# Nanobody design against a Lactobacillus PqqD family protein

The target is a PqqD family protein from Lactobacillus.

Target sequence: MNFNSKLIKNPMYKIRSFNDQKYLFSSTKAYKINQTAAFVWDELSKSPTYDKLYTALIEEYKNTDQKILRDDLEALINTYIKIGAVMALGD

Starting nanobody, numbered sequentially along the chain: QVQLVESGGGLVQAGDSLRLSCAASGRIFSSSIMGWFRQAPGKERERVASIGYFVEAKDYADSVKGRFTISRDNAKRTLYLQMNTLKPEDTAVYYCAARRSPSMEYWGQGTQVTVSS

The predicted pose of the binder on its target:
Amino acid sequence: MNFNSKLIKNPMYKIRSFNDQKYLFSSTKAYKINQTAAFVWDELSKSPTYDKLYTALIEEYKNTDQKILRDDLEALINTYIKIGAVMALGD
Amino acid sequence: QVQLVESGGGLVQAGDSLRLSCAASGRIFSSSIMGWFRQAPGKERERVASIGYFVEAKDYADSVKGRFTISRDNAKRTLYLQMNTLKPEDTAVYYCAARRSPSMEYWGQGTQVTVSS
Repeated sequence: MNFNSKLIKNPMYKIRSFNDQKYLFSSTKAYKINQTAAFVWDELSKSPTYDKLYTALIEEYKNTDQKILRDDLEALINTYIKIGAVMALGD
Repeated sequence: QVQLVESGGGLVQAGDSLRLSCAASGRIFSSSIMGWFRQAPGKERERVASIGYFVEAKDYADSVKGRFTISRDNAKRTLYLQMNTLKPEDTAVYYCAARRSPSMEYWGQGTQVTVSS
């Protein structure tokens, strides 16, 4: 992943909650997501770089090892890109 | 001390079902991706199924699509592989795996699944 690229949400994807379970959905797909994934999705509204997302994640999850958060964020963003929910500009 | 422990393997007949379980430590269970791999004698290990932790995206090898289902129980920190309509070619040692980072992968010991015709 190029961490200098801006990360842009696909406008066809939205978050919806059913019975305390959050989902990321489009017209054709729906994925269960956890609170961390939802938090990062909301932060993506600012079209941030990876580094800005990482800073936001550290501030939200202060009691978690920063190495763990870095690895988790990279994996989460790669998943969002793979399913077409996020695009990296400048790659 | 970090462990993945598979269970549920055995000898079954073609057409039968079998459910594999993988118990994981809390930090391993929260890995960004977990999955099942298998290796038949004399063959390369192949991915069977995977599941994301943050976003529940599932992937399957073409050879098992429609027959196998990966799932997990977060409260029990357990990963499952439901294997339906088993075939002799599904015979292999099945491994549970977790990828914490590109350089940090964890593997179980494996559980033997043997499908007789």

All structures and binding effects here are model predictions, and experiments might show something different.

## Round 1: S101M

Binder S101, in CDR3, only grazes D71 on a target helix. With methionine in its place, computed binding is about the same. M101 rests against target A75, but this small hydrophobic contact seems to add little, and the starting design remains the best design so far.

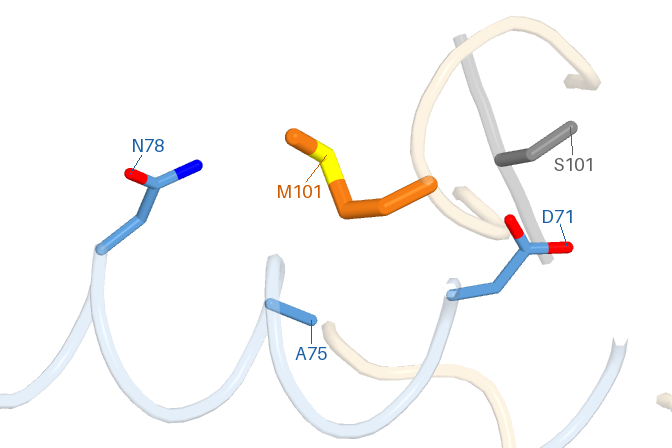
S101M with target D71, A75 and N78; in the close-ups the old side chain is gray, the new one orange and target residues blue. Dashes in these pictures mark polar contacts in a single prediction; the discussion ignores those that don't recur across predictions.

## Round 2: F54I

In CDR2, binder F54 lies against target T36 and D72 and makes a backbone-to-backbone hydrogen bond with target N34. Isoleucine makes the design far less likely to bind, by the model, and no reliable complex emerges. Hydrophobicity alone is apparently not enough: a shorter, branched side chain may fail to replace the broad, flat ring. F54 stays.

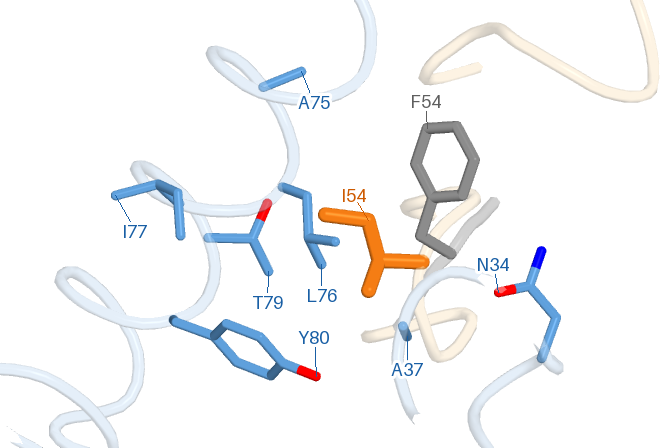
F54I laid onto the earlier design's pose, with target residues including N34, A37 and L76.

## Round 3: S101N

Asparagine replaces binder S101, which lightly brushes target D71. Predicted affinity is essentially unchanged. N101 now sits against D71 and hydrogen bonds to it, but such a bond may only replace those both groups already make with water. Serine is kept.

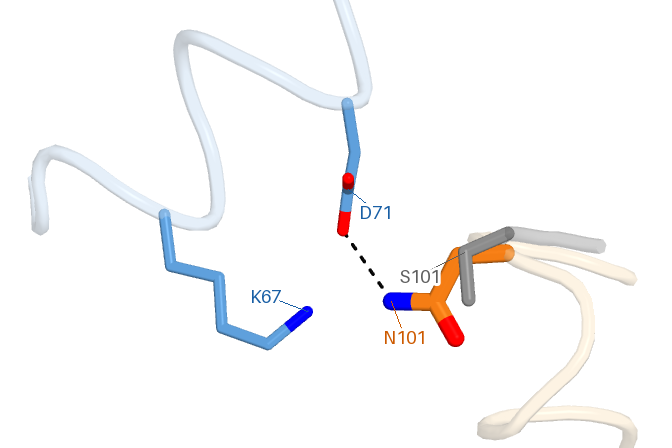
S101N with target K67 and D71.

## Round 4: S30G

Binder S30, in CDR1, has no lasting contact with the target. Changing it to glycine leaves computed binding about level. G30 makes no steady contact either, which suggests that the serine hydroxyl contributes little. The substitution is not carried forward.

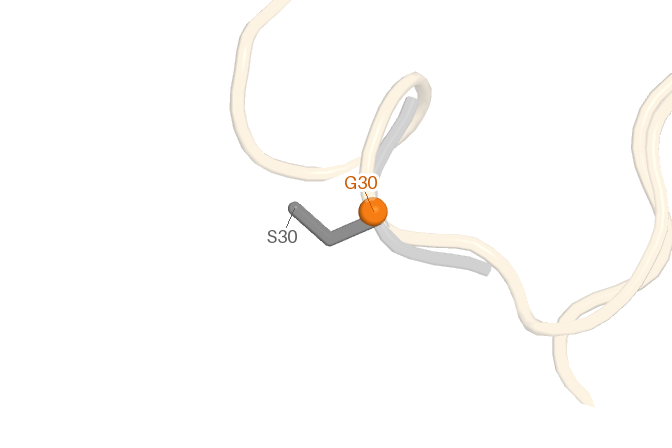
S30G, with no target residue close enough to draw.

## Round 5: E56S

Binder E56, in CDR2, lies against K32 on a target strand, and their backbones share a hydrogen bond. With serine here, predicted affinity is lower. S56 keeps both contacts, so the loss may come from removing a negative charge near the lysine, although no salt bridge is modelled between them. E56 stays.

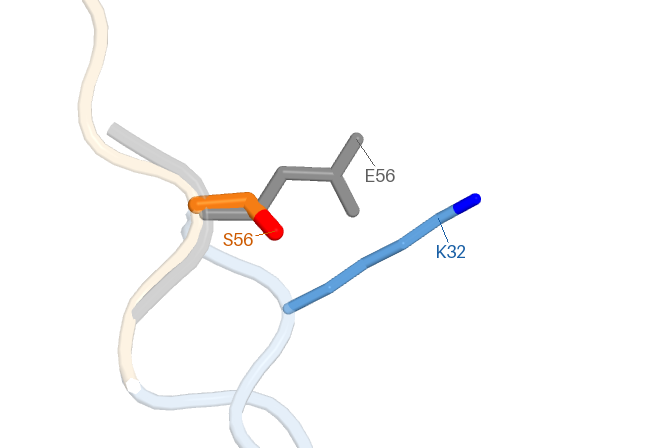
E56S with target K32.

## Round 6: E56K

Lysine takes the place of binder E56, the backbone partner and side-chain neighbor of target K32. Computed binding goes down sharply, and the model cannot place the nanobody with confidence. Repulsion between the two lysines is a plausible cause, and would explain why reversing the charge costs more than removing it. The substitution is dropped.

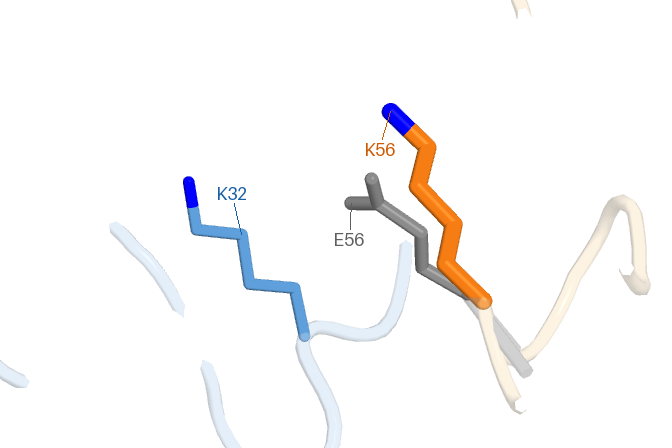
E56K with target K32.

## Round 7: S30D

Aspartate is tried at binder S30, which has no steady partner on the target. The variant is less likely to bind, by the model, and is set aside. D30 makes no steady contact, while binder R27 newly touches target I68 and binder S31 hydrogen bonds to target D72. These gains do not explain the loss. One possibility is that the added negative charge is unwelcome near target D71 and D72.

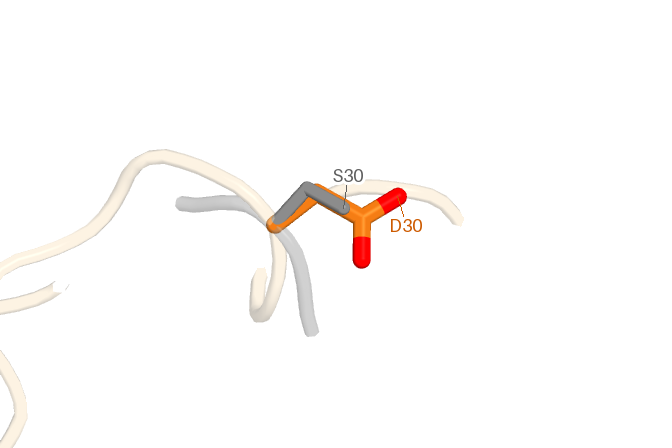
S30D, with no target residue near enough to show.

## Round 8: E56D

This substitution shortens binder E56, which lies along target K32, by one carbon. Predicted affinity holds about steady. D56 keeps the contacts with K32, adds a hydrogen bond to its backbone and touches target Y31. Taken with the serine and lysine variants, this suggests that negative charge matters more here than length. With no gain, E56 is retained.

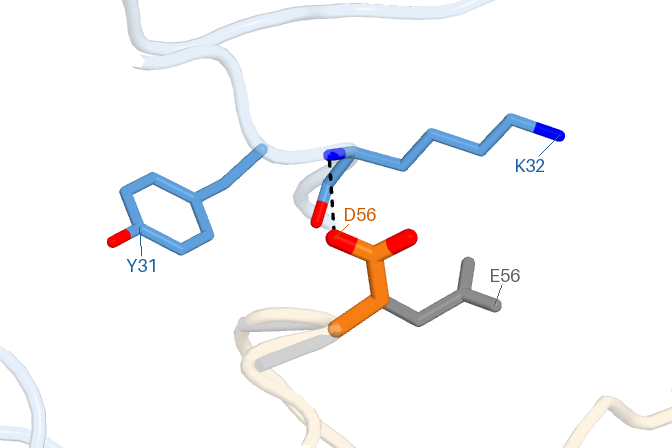
E56D with target Y31 and K32.

## Round 9: V55I

Binder V55, in CDR2, nestles among target Y31, I33, T79 and Y80, where a strand and the following loop meet a helix. Isoleucine leaves the design about as likely to bind, by the model. I55 keeps these contacts and also reaches target L76. The largely hydrophobic pocket seems to accept an extra carbon without rewarding it, so valine stays.

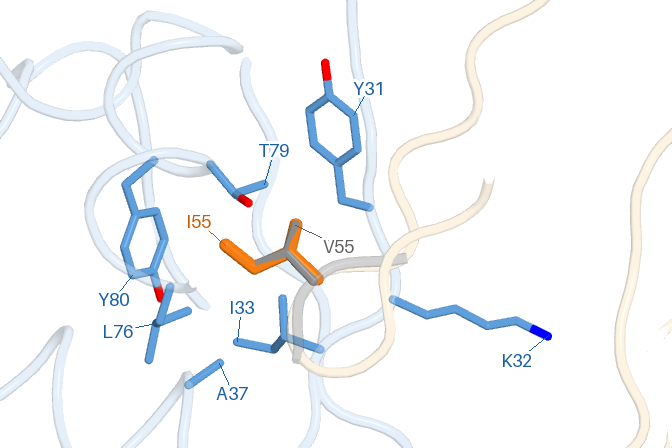
V55I with target residues including Y31, I33, L76, T79 and Y80.

## Round 10: S101R

Binder S101, just within reach of target D71, becomes arginine. Computed binding shows no real change. R101 forms a salt bridge with D71, but the cost of shedding water and restraining a long side chain may cancel the attraction. The best design so far keeps serine.

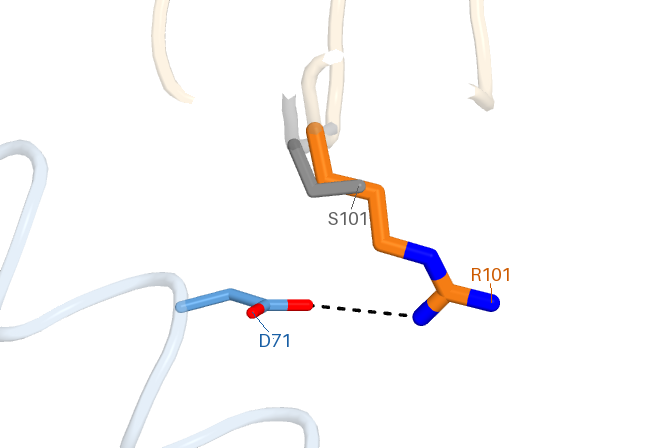
S101R with target D71.

## Round 11: F54W

Tryptophan enlarges the ring at binder F54, which rests on target T36 and D72 and bonds to the backbone of target N34. Predicted affinity is lower, so F54 is kept. W54 preserves those contacts and also presses against target N34 and L76. An aromatic ring seems to hold the pose where isoleucine does not, but the bulkier one may fit less comfortably despite touching more of the target.

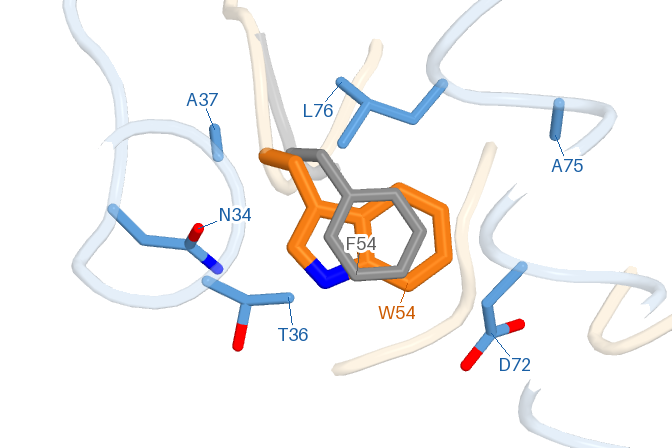
F54W with target residues including N34, T36, D72 and L76.

## Round 12: V55A

Alanine trims binder V55, which sits between target Y31, I33, T79 and Y80. Computed binding goes down steeply, and no dependable docking arrangement is found. Losing two methyl groups probably leaves the pocket underfilled, whereas valine and isoleucine both occupy it. The substitution is discarded.

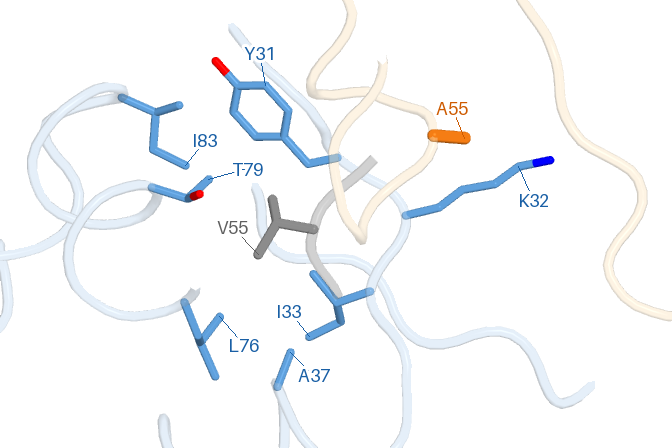
V55A laid onto the earlier design's pose, with target residues including Y31, I33, L76 and T79.

## Round 13: V55K

Lysine replaces binder V55 in the pocket formed by target Y31, I33, T79 and Y80. By the model, this design is much less likely to bind, and its position on the target is uncertain. Keeping the original pose would probably bury a charge among mostly nonpolar groups, with little to compensate for the lost water. V55 remains.

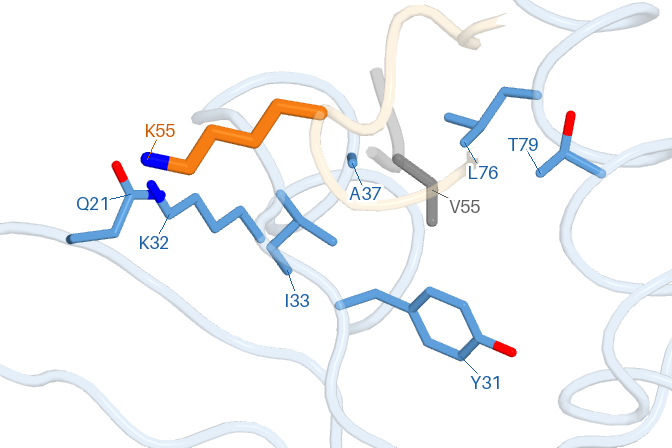
V55K laid onto the earlier design's pose, with target residues including Y31, K32, I33 and T79.

## Round 14: F54R

Binder F54, whose ring lies against target T36 and D72, becomes arginine. Predicted affinity is far lower, with no convincing pose, and the substitution is rejected. Although D72 could in principle pair with arginine, this site seems to depend on the shape of a nonpolar ring. Phenylalanine outperforms all three replacements in the model.

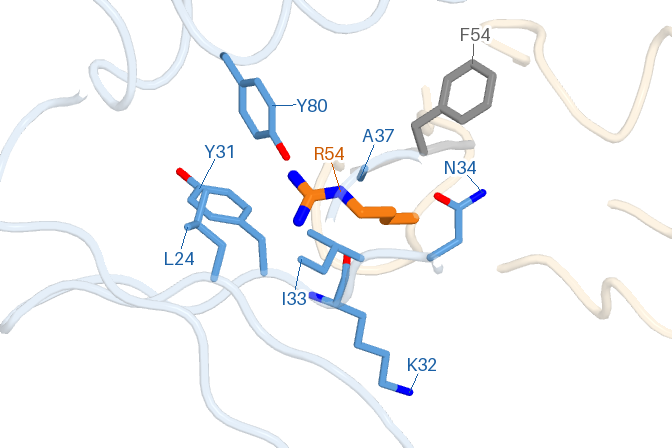
F54R laid onto the earlier design's pose, with target residues including I33, N34, A37 and Y80.

## Round 15: S101H

Histidine is placed at binder S101, which has only a glancing contact with target D71. The design is about as likely to bind as before, by the model. H101 touches target D71, E74 and A75 and hydrogen bonds to E74. Four different side chains have now added contacts here without benefit, suggesting a tolerant position at the rim of the interface. Serine stays.

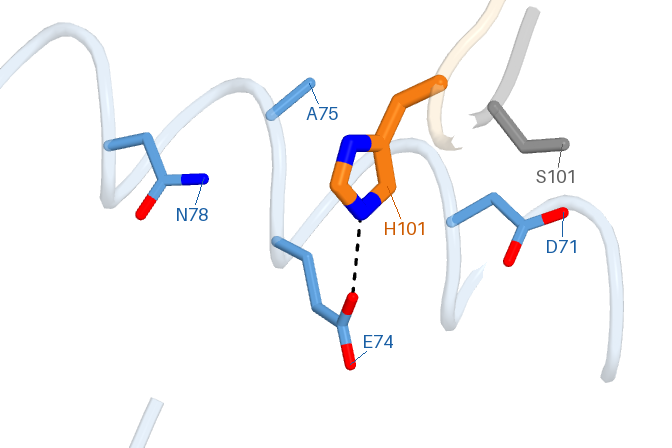
S101H with target D71, E74, A75 and N78.

## Round 16: A57V

Binder A57, in CDR2, rests against target Y31. With valine, computed binding goes up, and A57V becomes the best design so far. V57 has the same partner, so the gain may come from covering the tyrosine ring more fully. Valine also favors an extended backbone, which could steady this stretch of CDR2 beside the target strand.

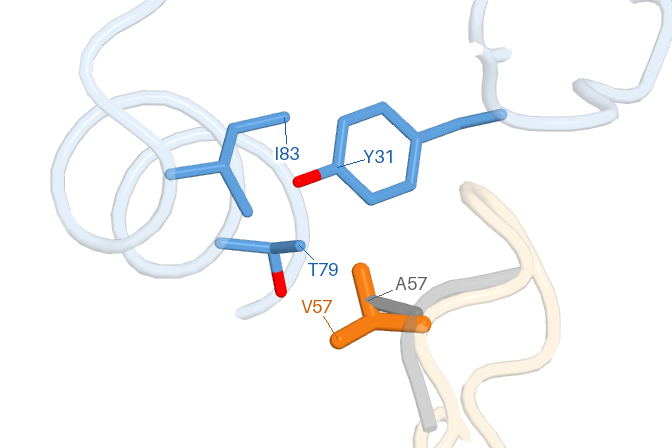
A57V with target Y31, T79 and I83.

## Round 17: S30R

In the design carrying A57V, arginine replaces binder S30, which makes no steady target contact. Predicted affinity stays about the same, and serine is retained. R30 only brushes target D72, probably too loosely to help. Of the substitutions tried here, only the acidic one hurts, which fits an effect of charge more than of packing.

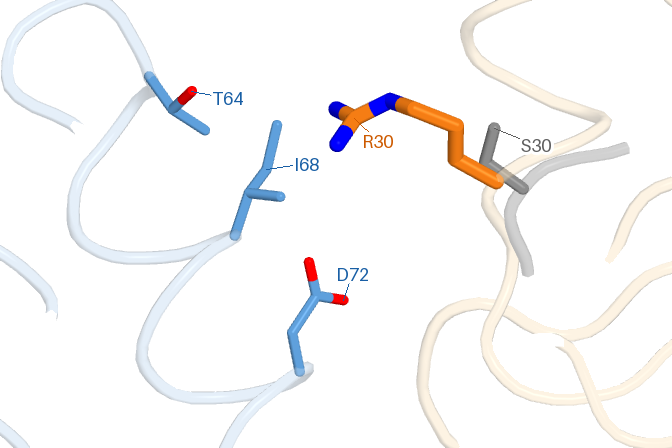
S30R with target T64, I68 and D72.

## Round 18: E105T

Binder E105, in CDR3, has no persistent contact with the target. Threonine leaves computed binding much as it was. T105 also stays clear of the target, so this position probably lies too far out for the lost charge to matter. The best design so far still carries A57V alone.

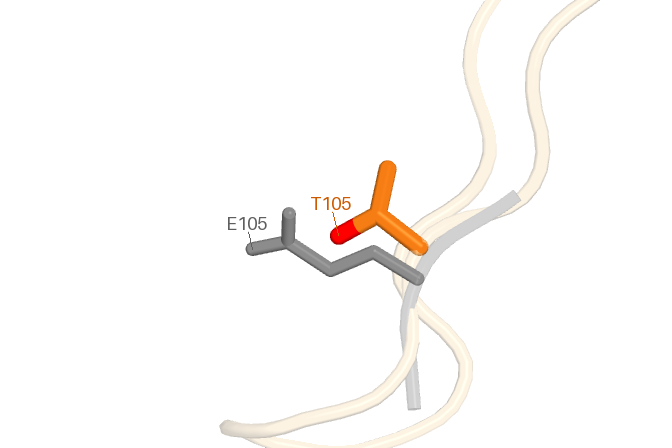
E105T, with no target residue close enough to draw.

## Round 19: S32P

Binder S32, in CDR1, makes only faint contact with A75 on a target helix. With proline there, the design is more likely to bind, by the model, and the substitution is kept. P32 settles against A75. Its nonpolar ring probably suits the alanine methyl better than a hydroxyl does, and its restricted backbone may also help hold CDR1 in shape.

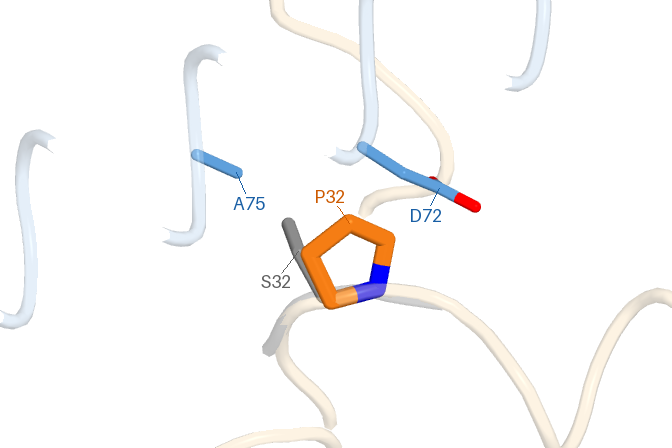
S32P with target D72 and A75.

## The final design

The best design overall is S32P+A57V. Its predicted affinity is far higher than that of the starting nanobody, and its interface is modelled with confidence.

Final sequence: QVQLVESGGGLVQAGDSLRLSCAASGRIFSSPIMGWFRQAPGKERERVASIGYFVEVKDYADSVKGRFTISRDNAKRTLYLQMNTLKPEDTAVYYCAARRSPSMEYWGQGTQVTVSS

The original CDR2 contacts persist, including a salt bridge from binder D59 to target K82. Binder F54 now also touches target L76, and binder R100 forms a salt bridge with target D72, though neither contact can be assigned to a particular substitution.

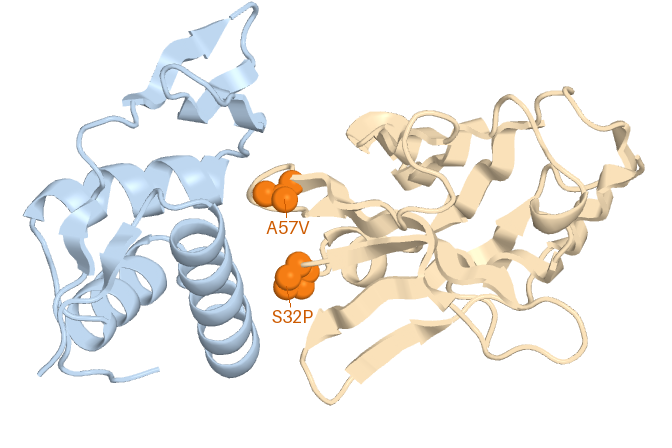
The whole final complex, with the target pale blue, the binder pale orange and the side chains that differ from the start as orange spheres.

## What this target wants from a binder

The predictions favor an interface carried by CDR2, with backbone hydrogen bonds to target K32 and N34. They prefer phenylalanine at binder position 54, valine or isoleucine at 55 to fill the hydrophobic pocket, and an acidic residue at 56 beside target K32. The gains come from compact nonpolar side chains at existing contacts: binder V57 against target Y31, and binder P32 against target A75. Binder D59 and R100 supply salt bridges, but neither is varied, so their importance is untested.

The predictions disfavor isoleucine, arginine or tryptophan at binder position 54, alanine or lysine at 55, serine and especially lysine at 56, and aspartate at 30. The substitutions tried at binder positions 101 and 105 make little difference. Extra contacts alone do not raise computed binding here, and the fit and charge of the CDR2 side chains appear to matter more.